Interviewer: The target is the bacterial cell division protein ZapA.

Target sequence: MPVARVEITINHRKYPVVCDDGQEGRVQELANFVDNRAQQISNAAPGSSDAIVMALTTLMVADELFEQKRQASAKNGDATPTAANDDLTDQAVEAVEYLTRRVAAIADSMEAP

Starting nanobody, numbered sequentially like the target: QVQLQESGGGLVQAGGSLRLSCAASGSTSGIGYMGWYRQAPGKEREQVAGINSDGGTNYADSVKGRFTISRDNDTVYLQMNSLKPEDTAVYYCAAWQRSAEDYYKYFKYWGQGTQVTVSS

Backbone model:
């Protein structure tokens, strides 16, 4: 199977990725989507490590996926209002606050001898 | 069944500016990512910039801060400022279209290219 090499950028870091030939555009498209959210989270939480930023970005993307699935289901019945899914900045702040508490708790447990 | 047409290339002095355009025509439904690539003589084609249909962008380090990609539907633009002789190349537009029949299959299209020459 022919492969292609693509360099993606997420939160100012470059990553080499190998994909099937012809998939370069899809990989770049996904990377730009993720990078947009990672930059918003990084701006909302200056000084956070790359690992924390990417963890929060992953949760934000997963939340968007679950919300889209909920909205798709709601089109066939009564919908629960979705208040915060239109403002990525507010989502980034909320995600930073929530995951910062979770990551801090995990870090405390890992420092034990 | 997608055609890409670049325009806006030419000769410019170092420090100058050019704006490239690329219009997609034909059956353009499903085009998600579009981008600009360039190839100098004797070198491999390299990515310059790309843009999603929702506006997310990426840039090569060598052009970041000097070039700006933008998009209006299926027309993509590359504003090139502070041009350097090293930017001399044939610039190609590219587009990826997702197959309506297979979620993981993409069709890749290239334009004919437009020459950009930056004189010192």
């Amino acid at each position: 199977m022919p492969v292609a090499r693509v360099e993606i950028t997420i939160n100012h870091r470059k990553y080499p990725v190998v994909c099937d030939d012809g998939q370069e555009g899809r990989v770049q498209e996904l990377a730009n989507f993720v990078d947009n959210r990672a930059q918003q989270i990084s701006n909302a939480a200056p000084g956070s490590s790359d690992a924390i930023v990417m963890a929060l970005t992953t949760l934000m993307v997963a939340d968007e996926l679950f919300e889209q699935k909920r909205q798709a289901s709601a089109k066939n019945g009564d919908a629960t209002p979705t208040a915060a899914n239109d403002d990525l900045t507010d989502q980034a702040v909320e995600a930073v606050e929530y995951l910062t508490r979770r990551v801090a708790a995990i870090a405390d447990s890992m420092e034990a001898p | 069944q997608v055609q890409l047409q670049e325009s806006g290339g030419g000769l410019v002095q170092a420090g100058g500016s050019l704006r490239l355009s690329c219009a997609a025509s034909g059956s353009t439904s499903g085009i998600g990512y579009m981008g600009w690539y360039r190839q100098a003589p004797g070198k491999e084609r390299e990515q310059v910039a790309g843009i999603n249909s929702d506006g997310g962008t990426n840039y090569a380090d060598s052009v970041k801060g000097r070039f700006t990609i933008s998009r209006d539907n299926d027309t993509v633009y590359l504003q090139m400022n502070s041009l350097k002789p090293e930017d001399t190349a044939v610039y190609y537009c590219a587009a990826w279209q997702r197959s309506a029949e297979d979620y993981y299959k993409y069709f890749k299209y290239w334009g004919q290219g437009t020459q950009v020459t930056v004189s010192s």

Designer: All the structures and outcomes here are computational predictions, untested by experiment.

Interviewer: The first round changes the binder's tryptophan 96 to leucine, in CDR3. Is that variant predicted to bind worse?

Designer: Yes, far worse, so the starting design remains the baseline. Trp96 lies against the target's Glu24 and Gly25, and with leucine the model cannot place the binder reliably. Glycine leaves the helix backbone exposed, which probably suits a broad, flat ring.

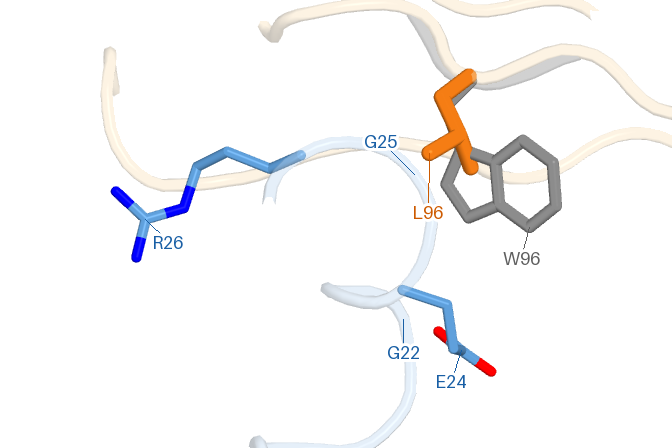
Tryptophan 96 to leucine, overlaid on the earlier pose, with the old side chain gray, the new one orange and target Gly22, Glu24, Gly25 and Arg26 blue. Throughout, dashed lines are the polar contacts of just the one model drawn; the text counts only contacts that most of the models share.

Interviewer: Is glycine 56 to leucine, in CDR2, tolerated without loss of predicted affinity?

Designer: Yes, it even improves, and this becomes the baseline. Gly56 offers a backbone hydrogen bond to the target's Asn32. Leucine instead rests against both Asn32 and Asn36, one helical turn along. Covering that extra surface seems to outweigh the lost bond.

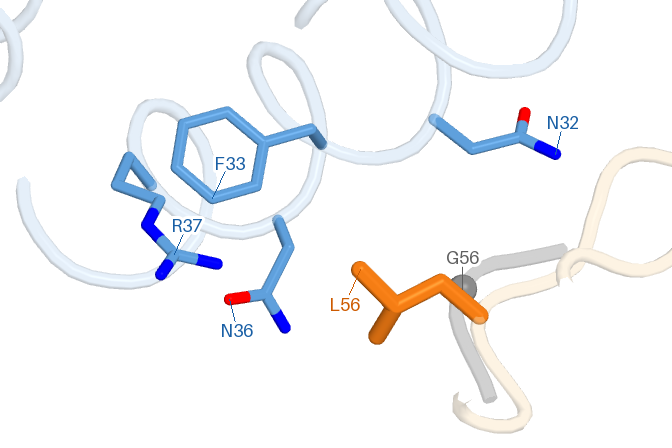
Glycine 56 to leucine, with target Asn32, Phe33, Asn36 and Arg37.

Interviewer: Can I order asparagine 58 to glycine, also in CDR2, and expect to keep binding?

Designer: No, predicted binding drops sharply. Asn58 sits against the target's Asn32 and hydrogen bonds to it, a natural pairing of two amides. Glycine has no side chain to do either, and the variant finds no dependable docking position.

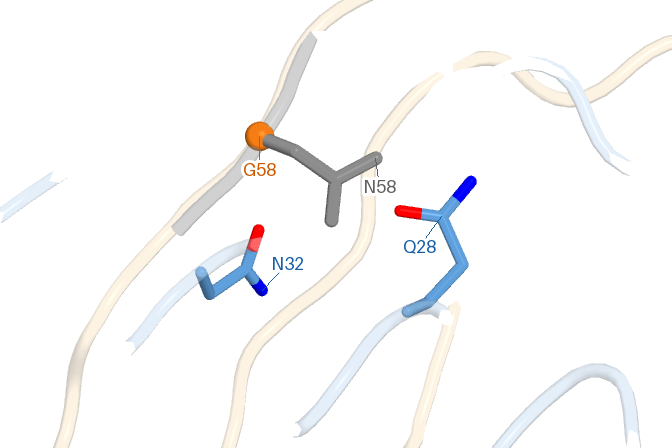
Asparagine 58 to glycine, overlaid on the earlier pose, with target Gln28 and Asn32.

Interviewer: True or false: lysine 105 to serine, in CDR3, would cost some predicted binding.

Designer: False; it stays about level, and the baseline stands. Lysine and serine both just graze the target's Gln23, so the length and charge of this side chain apparently contribute little.

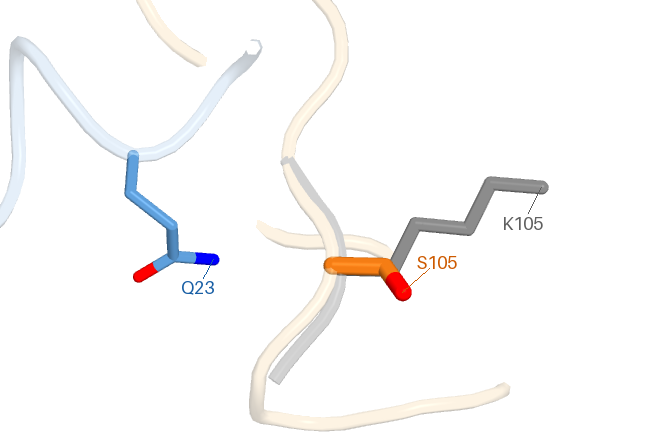
Lysine 105 to serine beside target Gln23, with the old binder overlaid on the new pose.

Interviewer: Is modelled binding worse or better with leucine 56 to serine?

Designer: Worse. Serine still meets the target's Asn32 but no longer reaches Asn36. That supports the idea that leucine helps by spanning both.

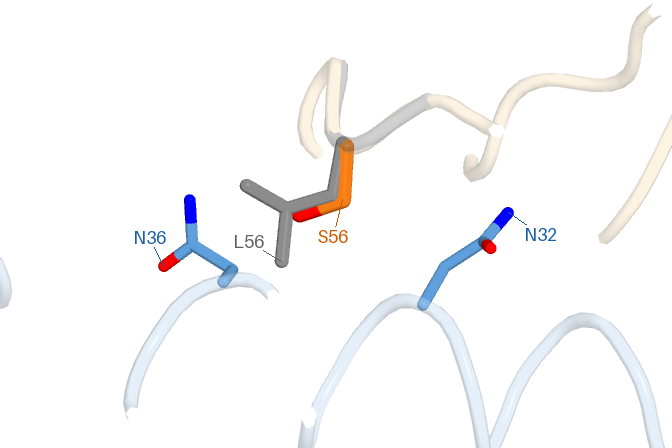
Leucine 56 to serine near target Asn32 and Asn36, with the old binder overlaid on the new pose.

Interviewer: Would glycine 50 to alanine, in CDR2, be expected to bind better or worse than the baseline?

Designer: Much worse. Gly50 only brushes the target's Asn32, yet one added methyl group leaves the binder's placement uncertain. That faint contact doesn't explain it. Perhaps a side chain here crowds neighbouring binder residues.

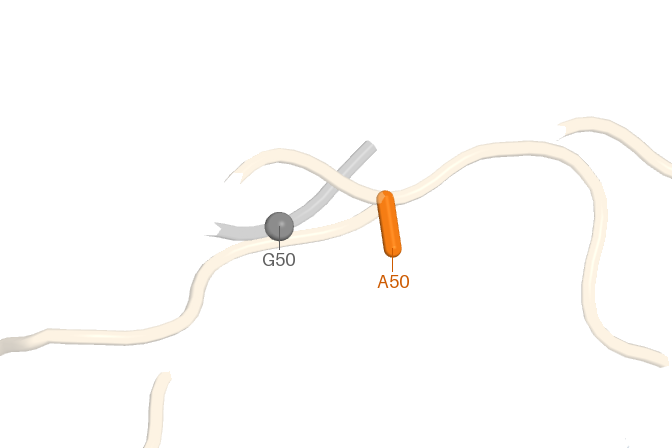
Glycine 50 to alanine, with no target residue close enough to be drawn.

Interviewer: Is the leucine 56 to valine variant going to bind worse in the model?

Designer: Yes, worse, so Leu56 stays. Valine touches the same target residues, Asn32 and Asn36, so the contacts alone don't account for the loss. Being shorter and branched nearer the backbone, it may fit them less snugly.

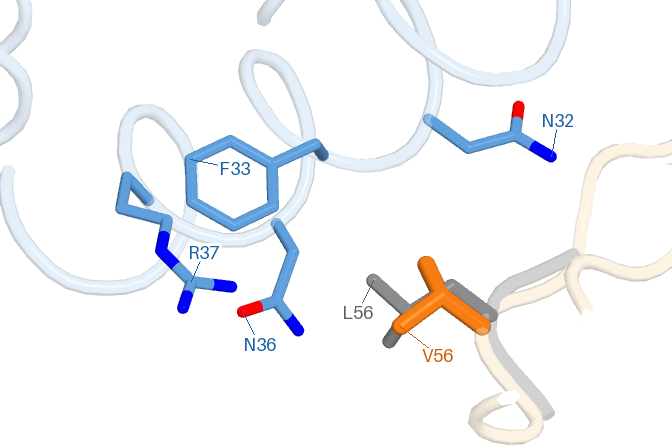
Leucine 56 to valine, with target Asn32, Phe33, Asn36 and Arg37.

Interviewer: Is tyrosine 33 to lysine, in CDR1, tolerated without loss of computed affinity?

Designer: No, the predicted loss is large. Tyr33 lies across the target's Gly25, Gln28 and Glu29, while the lysine variant yields no trustworthy complex. A positive charge might look attractive near Glu29, but a thin, flexible chain probably cannot replace the ring's broad surface.

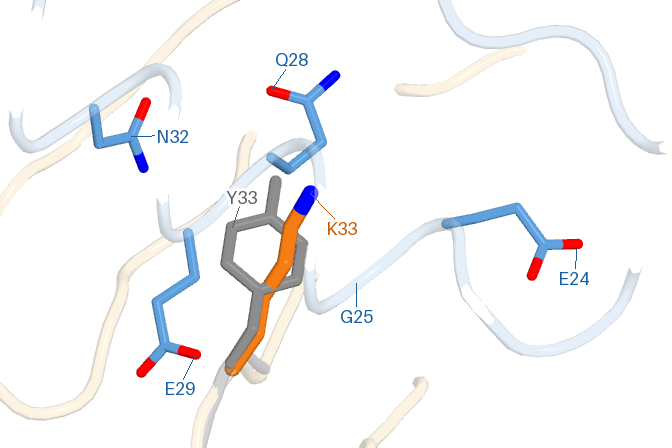
Tyrosine 33 to lysine, overlaid on the earlier pose, with target Glu24, Gly25, Gln28, Glu29 and Asn32.

Interviewer: Can I order tyrosine 106 to aspartate, in CDR3, without worrying about predicted binding?

Designer: Yes, the model expects it to improve, and Asp106 joins Leu56 in the baseline. Tyrosine leans on the target's Arg26, whereas aspartate forms a salt bridge with it. The backbone of the binder's Tyr103 also gains a hydrogen bond to Arg26. This arginine appears to prefer an opposite charge to a ring.

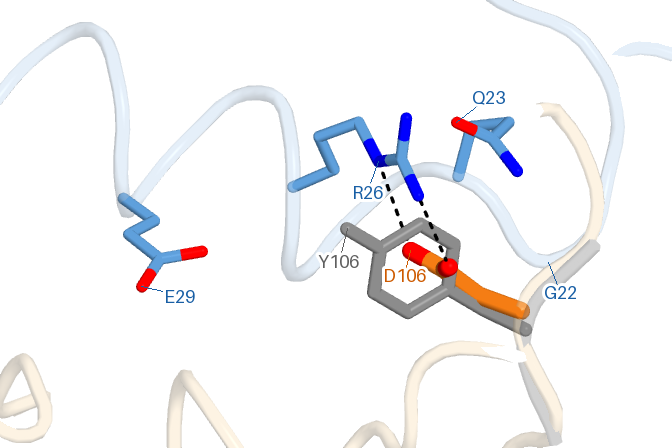
Tyrosine 106 to aspartate, with target Gly22, Gln23, Arg26 and Glu29.

Interviewer: True or false: tyrosine 104 to valine, in the same loop, would cost some modelled binding.

Designer: True, it comes out weaker. The backbone hydrogen bond at 104 switches from the target's Gln23 to Arg26, and the binder's Asn58 gains one to Gln28. With no net loss of bonds, the cause is unclear. Valine's branching may bend the loop unfavourably.

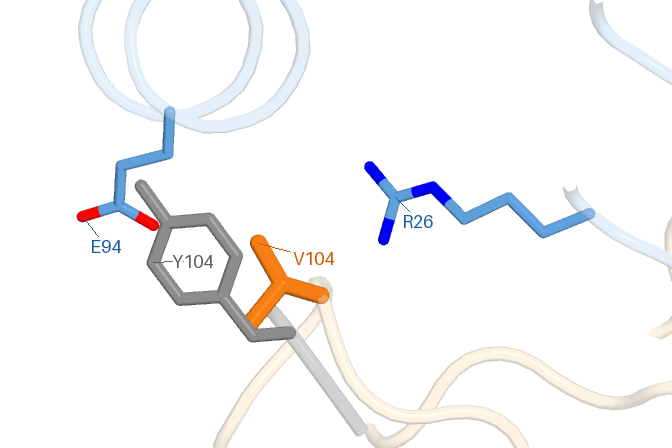
Tyrosine 104 to valine, with target Arg26 and Glu94 and the old binder overlaid on the new pose.

Interviewer: Is predicted binding worse or better with tyrosine 103 to aspartate, also in CDR3?

Designer: Neither, so Tyr103 stays. Both residues hydrogen bond to the target's Arg26 through their backbone, which may be why the side chain matters little. Placing another acid near an arginine does not guarantee a salt bridge.

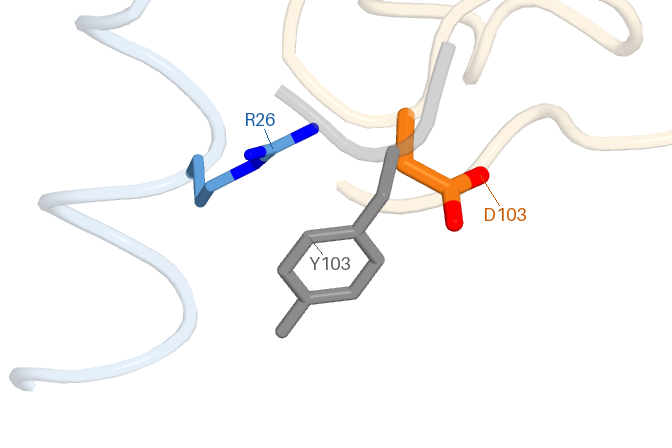
Tyrosine 103 to aspartate, with target Arg26.

Interviewer: Would tyrosine 104 to histidine be computed to bind better or worse than the baseline?

Designer: About the same, and it isn't carried forward. Histidine keeps the backbone hydrogen bond to the target's Gln23 that valine gives up. Either flat ring may preserve the shape of the loop.

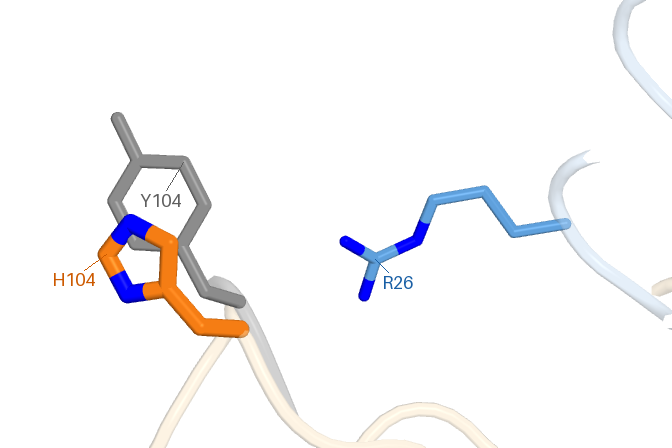
Tyrosine 104 to histidine, with target Arg26.

Interviewer: Is the serine 53 to valine variant, in CDR2, expected to bind worse?

Designer: No, about equally, and the baseline is unchanged. Serine makes glancing contact with the target's Glu29, and valine has no consistent partner on the target. There seems to be little to lose at this edge.

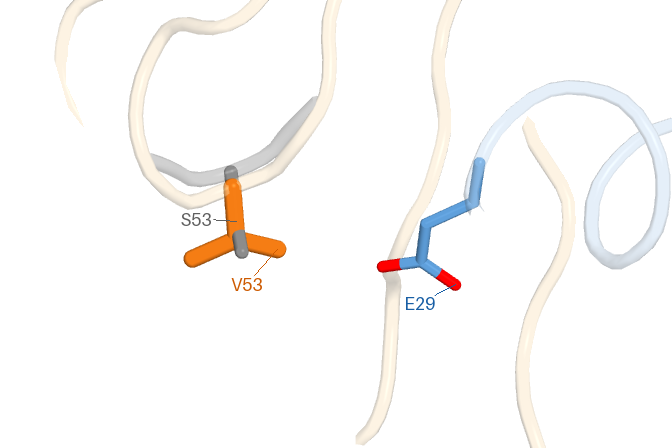
Serine 53 to valine, with target Glu29.

Interviewer: Is tryptophan 96 to asparagine tolerated without loss of predicted affinity?

Designer: No, it falls steeply. Without the ring over the target's Glu24 and Gly25, the model again fails to settle on a complex. Neither nonpolar leucine nor polar asparagine substitutes, which points to tryptophan's size and shape.

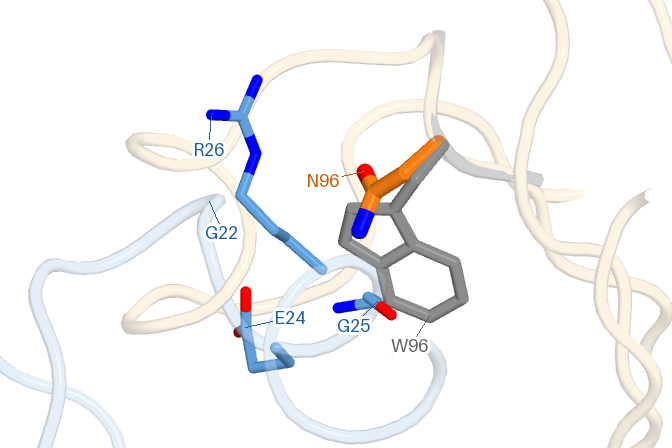
Tryptophan 96 to asparagine, overlaid on the earlier pose, with target Gly22, Glu24, Gly25 and Arg26.

Interviewer: Can I order lysine 108 to arginine, in CDR3, and expect binding to hold?

Designer: Yes, it is predicted to improve, and Arg108 enters the baseline. Arginine keeps lysine's salt bridges to the target's Asp21 and Glu24, still lies along Glu24, and adds contact with Gly22. Its wide, flat charged tip plausibly fits this acidic patch better.

Other binder residues adjust too. Gln47 settles against the target's Gln28, Asn58 gains a hydrogen bond to that same residue, and the backbone bond to the target's Gln23 passes from Tyr104 to Asp106.

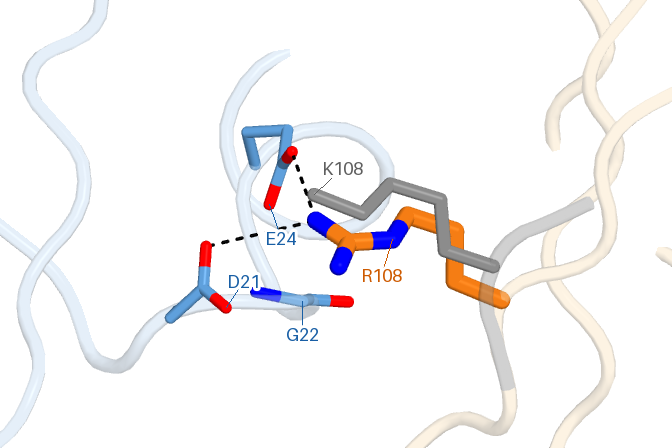
Lysine 108 to arginine, with target Asp21, Gly22 and Glu24.

Interviewer: True or false: asparagine 52 to arginine, in CDR2, would cost some computed binding.

Designer: True, a great deal. Asn52 nestles against the target's Glu29 and Asn32, hydrogen bonding to the backbone of the first and also to the second. With arginine, no convincing arrangement emerges. It is probably too long for these close bonds, however appealing Glu29's charge.

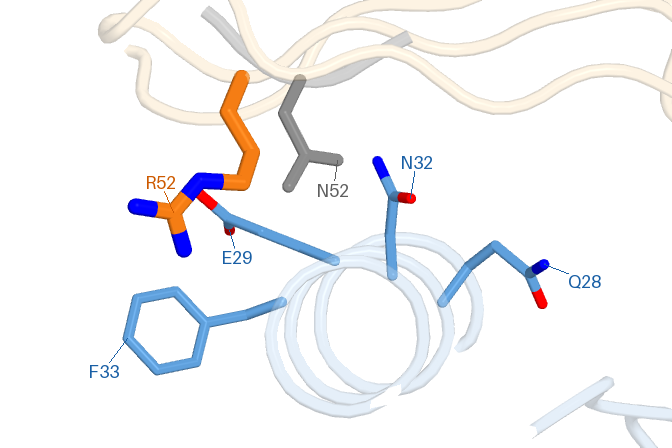
Asparagine 52 to arginine, with target Gln28, Glu29, Asn32 and Phe33.

Interviewer: Is modelled binding worse or better with arginine 108 to tyrosine?

Designer: Far worse, and the binder's position becomes doubtful. Neutral tyrosine cannot form the salt bridges to the target's Asp21 and Glu24. Since both lysine and arginine make them, positive charge looks like the main requirement.

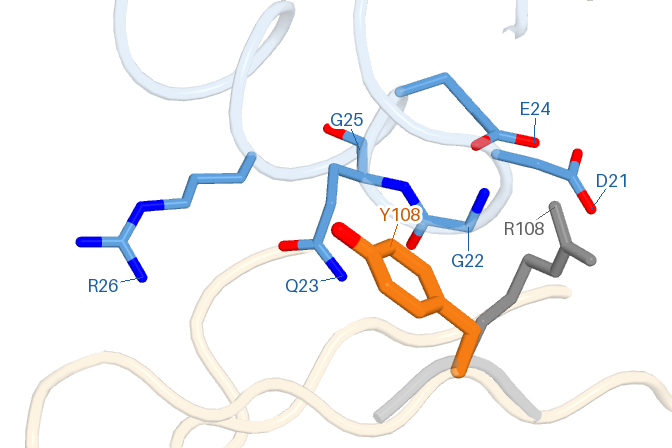
Arginine 108 to tyrosine, overlaid on the earlier pose, with target Asp21 through Arg26.

Interviewer: Would glycine 50 to isoleucine be predicted to bind better or worse than the baseline?

Designer: Much worse. Where glycine skims the target's Asn32, isoleucine presses on Gln28. The binder's Gln47 stops resting on Gln28, and Asn52 loses its hydrogen bond and close contact with Glu29. New hydrogen bonds, from the binder's Trp96 to Glu24 and Asp106 to the Arg26 backbone, don't compensate. Taken with alanine, this suggests there is no room for a side chain.

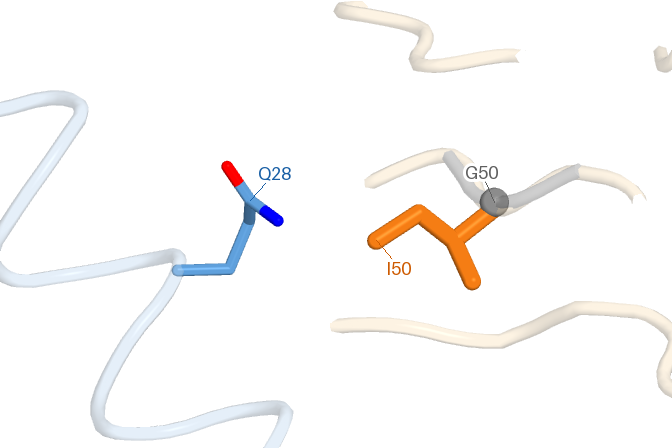
Glycine 50 to isoleucine beside target Gln28, with the old binder overlaid on the new pose.

Interviewer: Is the asparagine 58 to tyrosine variant going to bind worse in the prediction?

Designer: Yes, far worse. Asn58 now hydrogen bonds to both Gln28 and Asn32 on the target, and with tyrosine the model offers no reliable docking. Glycine removes the amide and tyrosine replaces it with bulk, so the compact amide itself seems to matter.

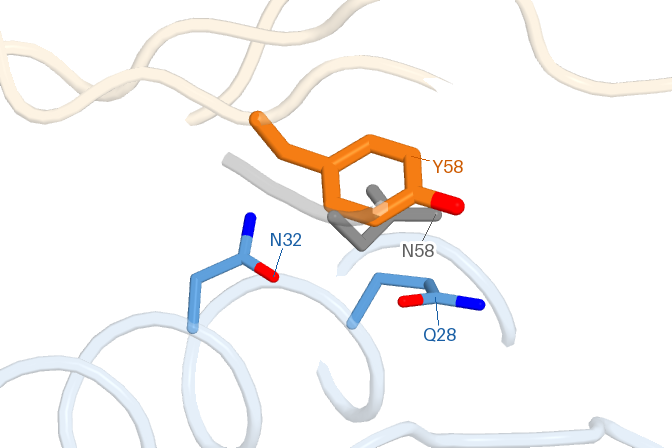
Asparagine 58 to tyrosine, with target Gln28 and Asn32.

Interviewer: Which design comes out best overall?

Designer: The one carrying glycine 56 to leucine, tyrosine 106 to aspartate and lysine 108 to arginine. It is predicted to bind far better than the start, and the model is confident of its interface.

Final sequence: QVQLQESGGGLVQAGGSLRLSCAASGSTSGIGYMGWYRQAPGKEREQVAGINSDGLTNYADSVKGRFTISRDNDTVYLQMNSLKPEDTAVYYCAAWQRSAEDYYKDFRYWGQGTQVTVSS

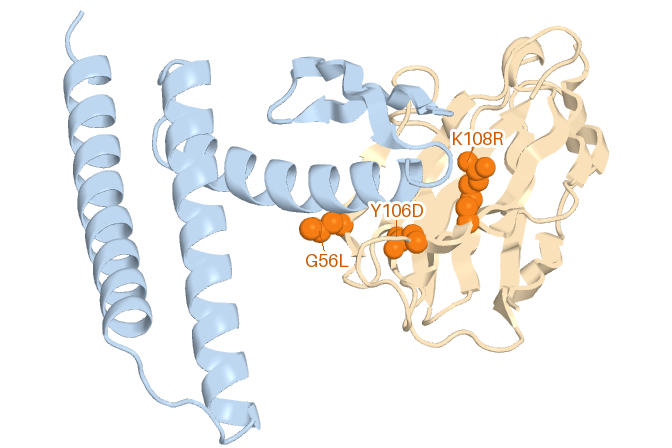
The final complex, with the target pale blue, the binder pale orange and the side chains that differ from the start as orange spheres.

Interviewer: So what does this target want from a binder?

Designer: The predictions favor a close fit along the helix face from the target's Glu24 to Asn36. That means large rings at the binder's Tyr33 and Trp96, covering Gly25 and its neighbours, and small amides at Asn52 and Asn58, bonding around Asn32. At binder position 56, leucine spans the target's Asn32 and Asn36 and fares better than the smaller residues tried.

They also favor directly paired charges: the binder's Arg108 with the target's Asp21 and Glu24, and its Asp106 with Arg26. In the final model, the binder's Asp61 pairs with the target's Lys14 and its Arg98 with Glu29, while framework Gln47 bonds to Gln28, though no round changes those residues. Like charges also sit close, binder Arg98 to target Arg26 and binder Asp106 to target Glu29.

Binder positions 53, 103 and 105 accept the edits tried, and 104 takes histidine but suffers with valine. The predictions argue against adding a side chain at Gly50, replacing the rings at 33 and 96 or the amides at 52 and 58, and giving up the positive charge at 108.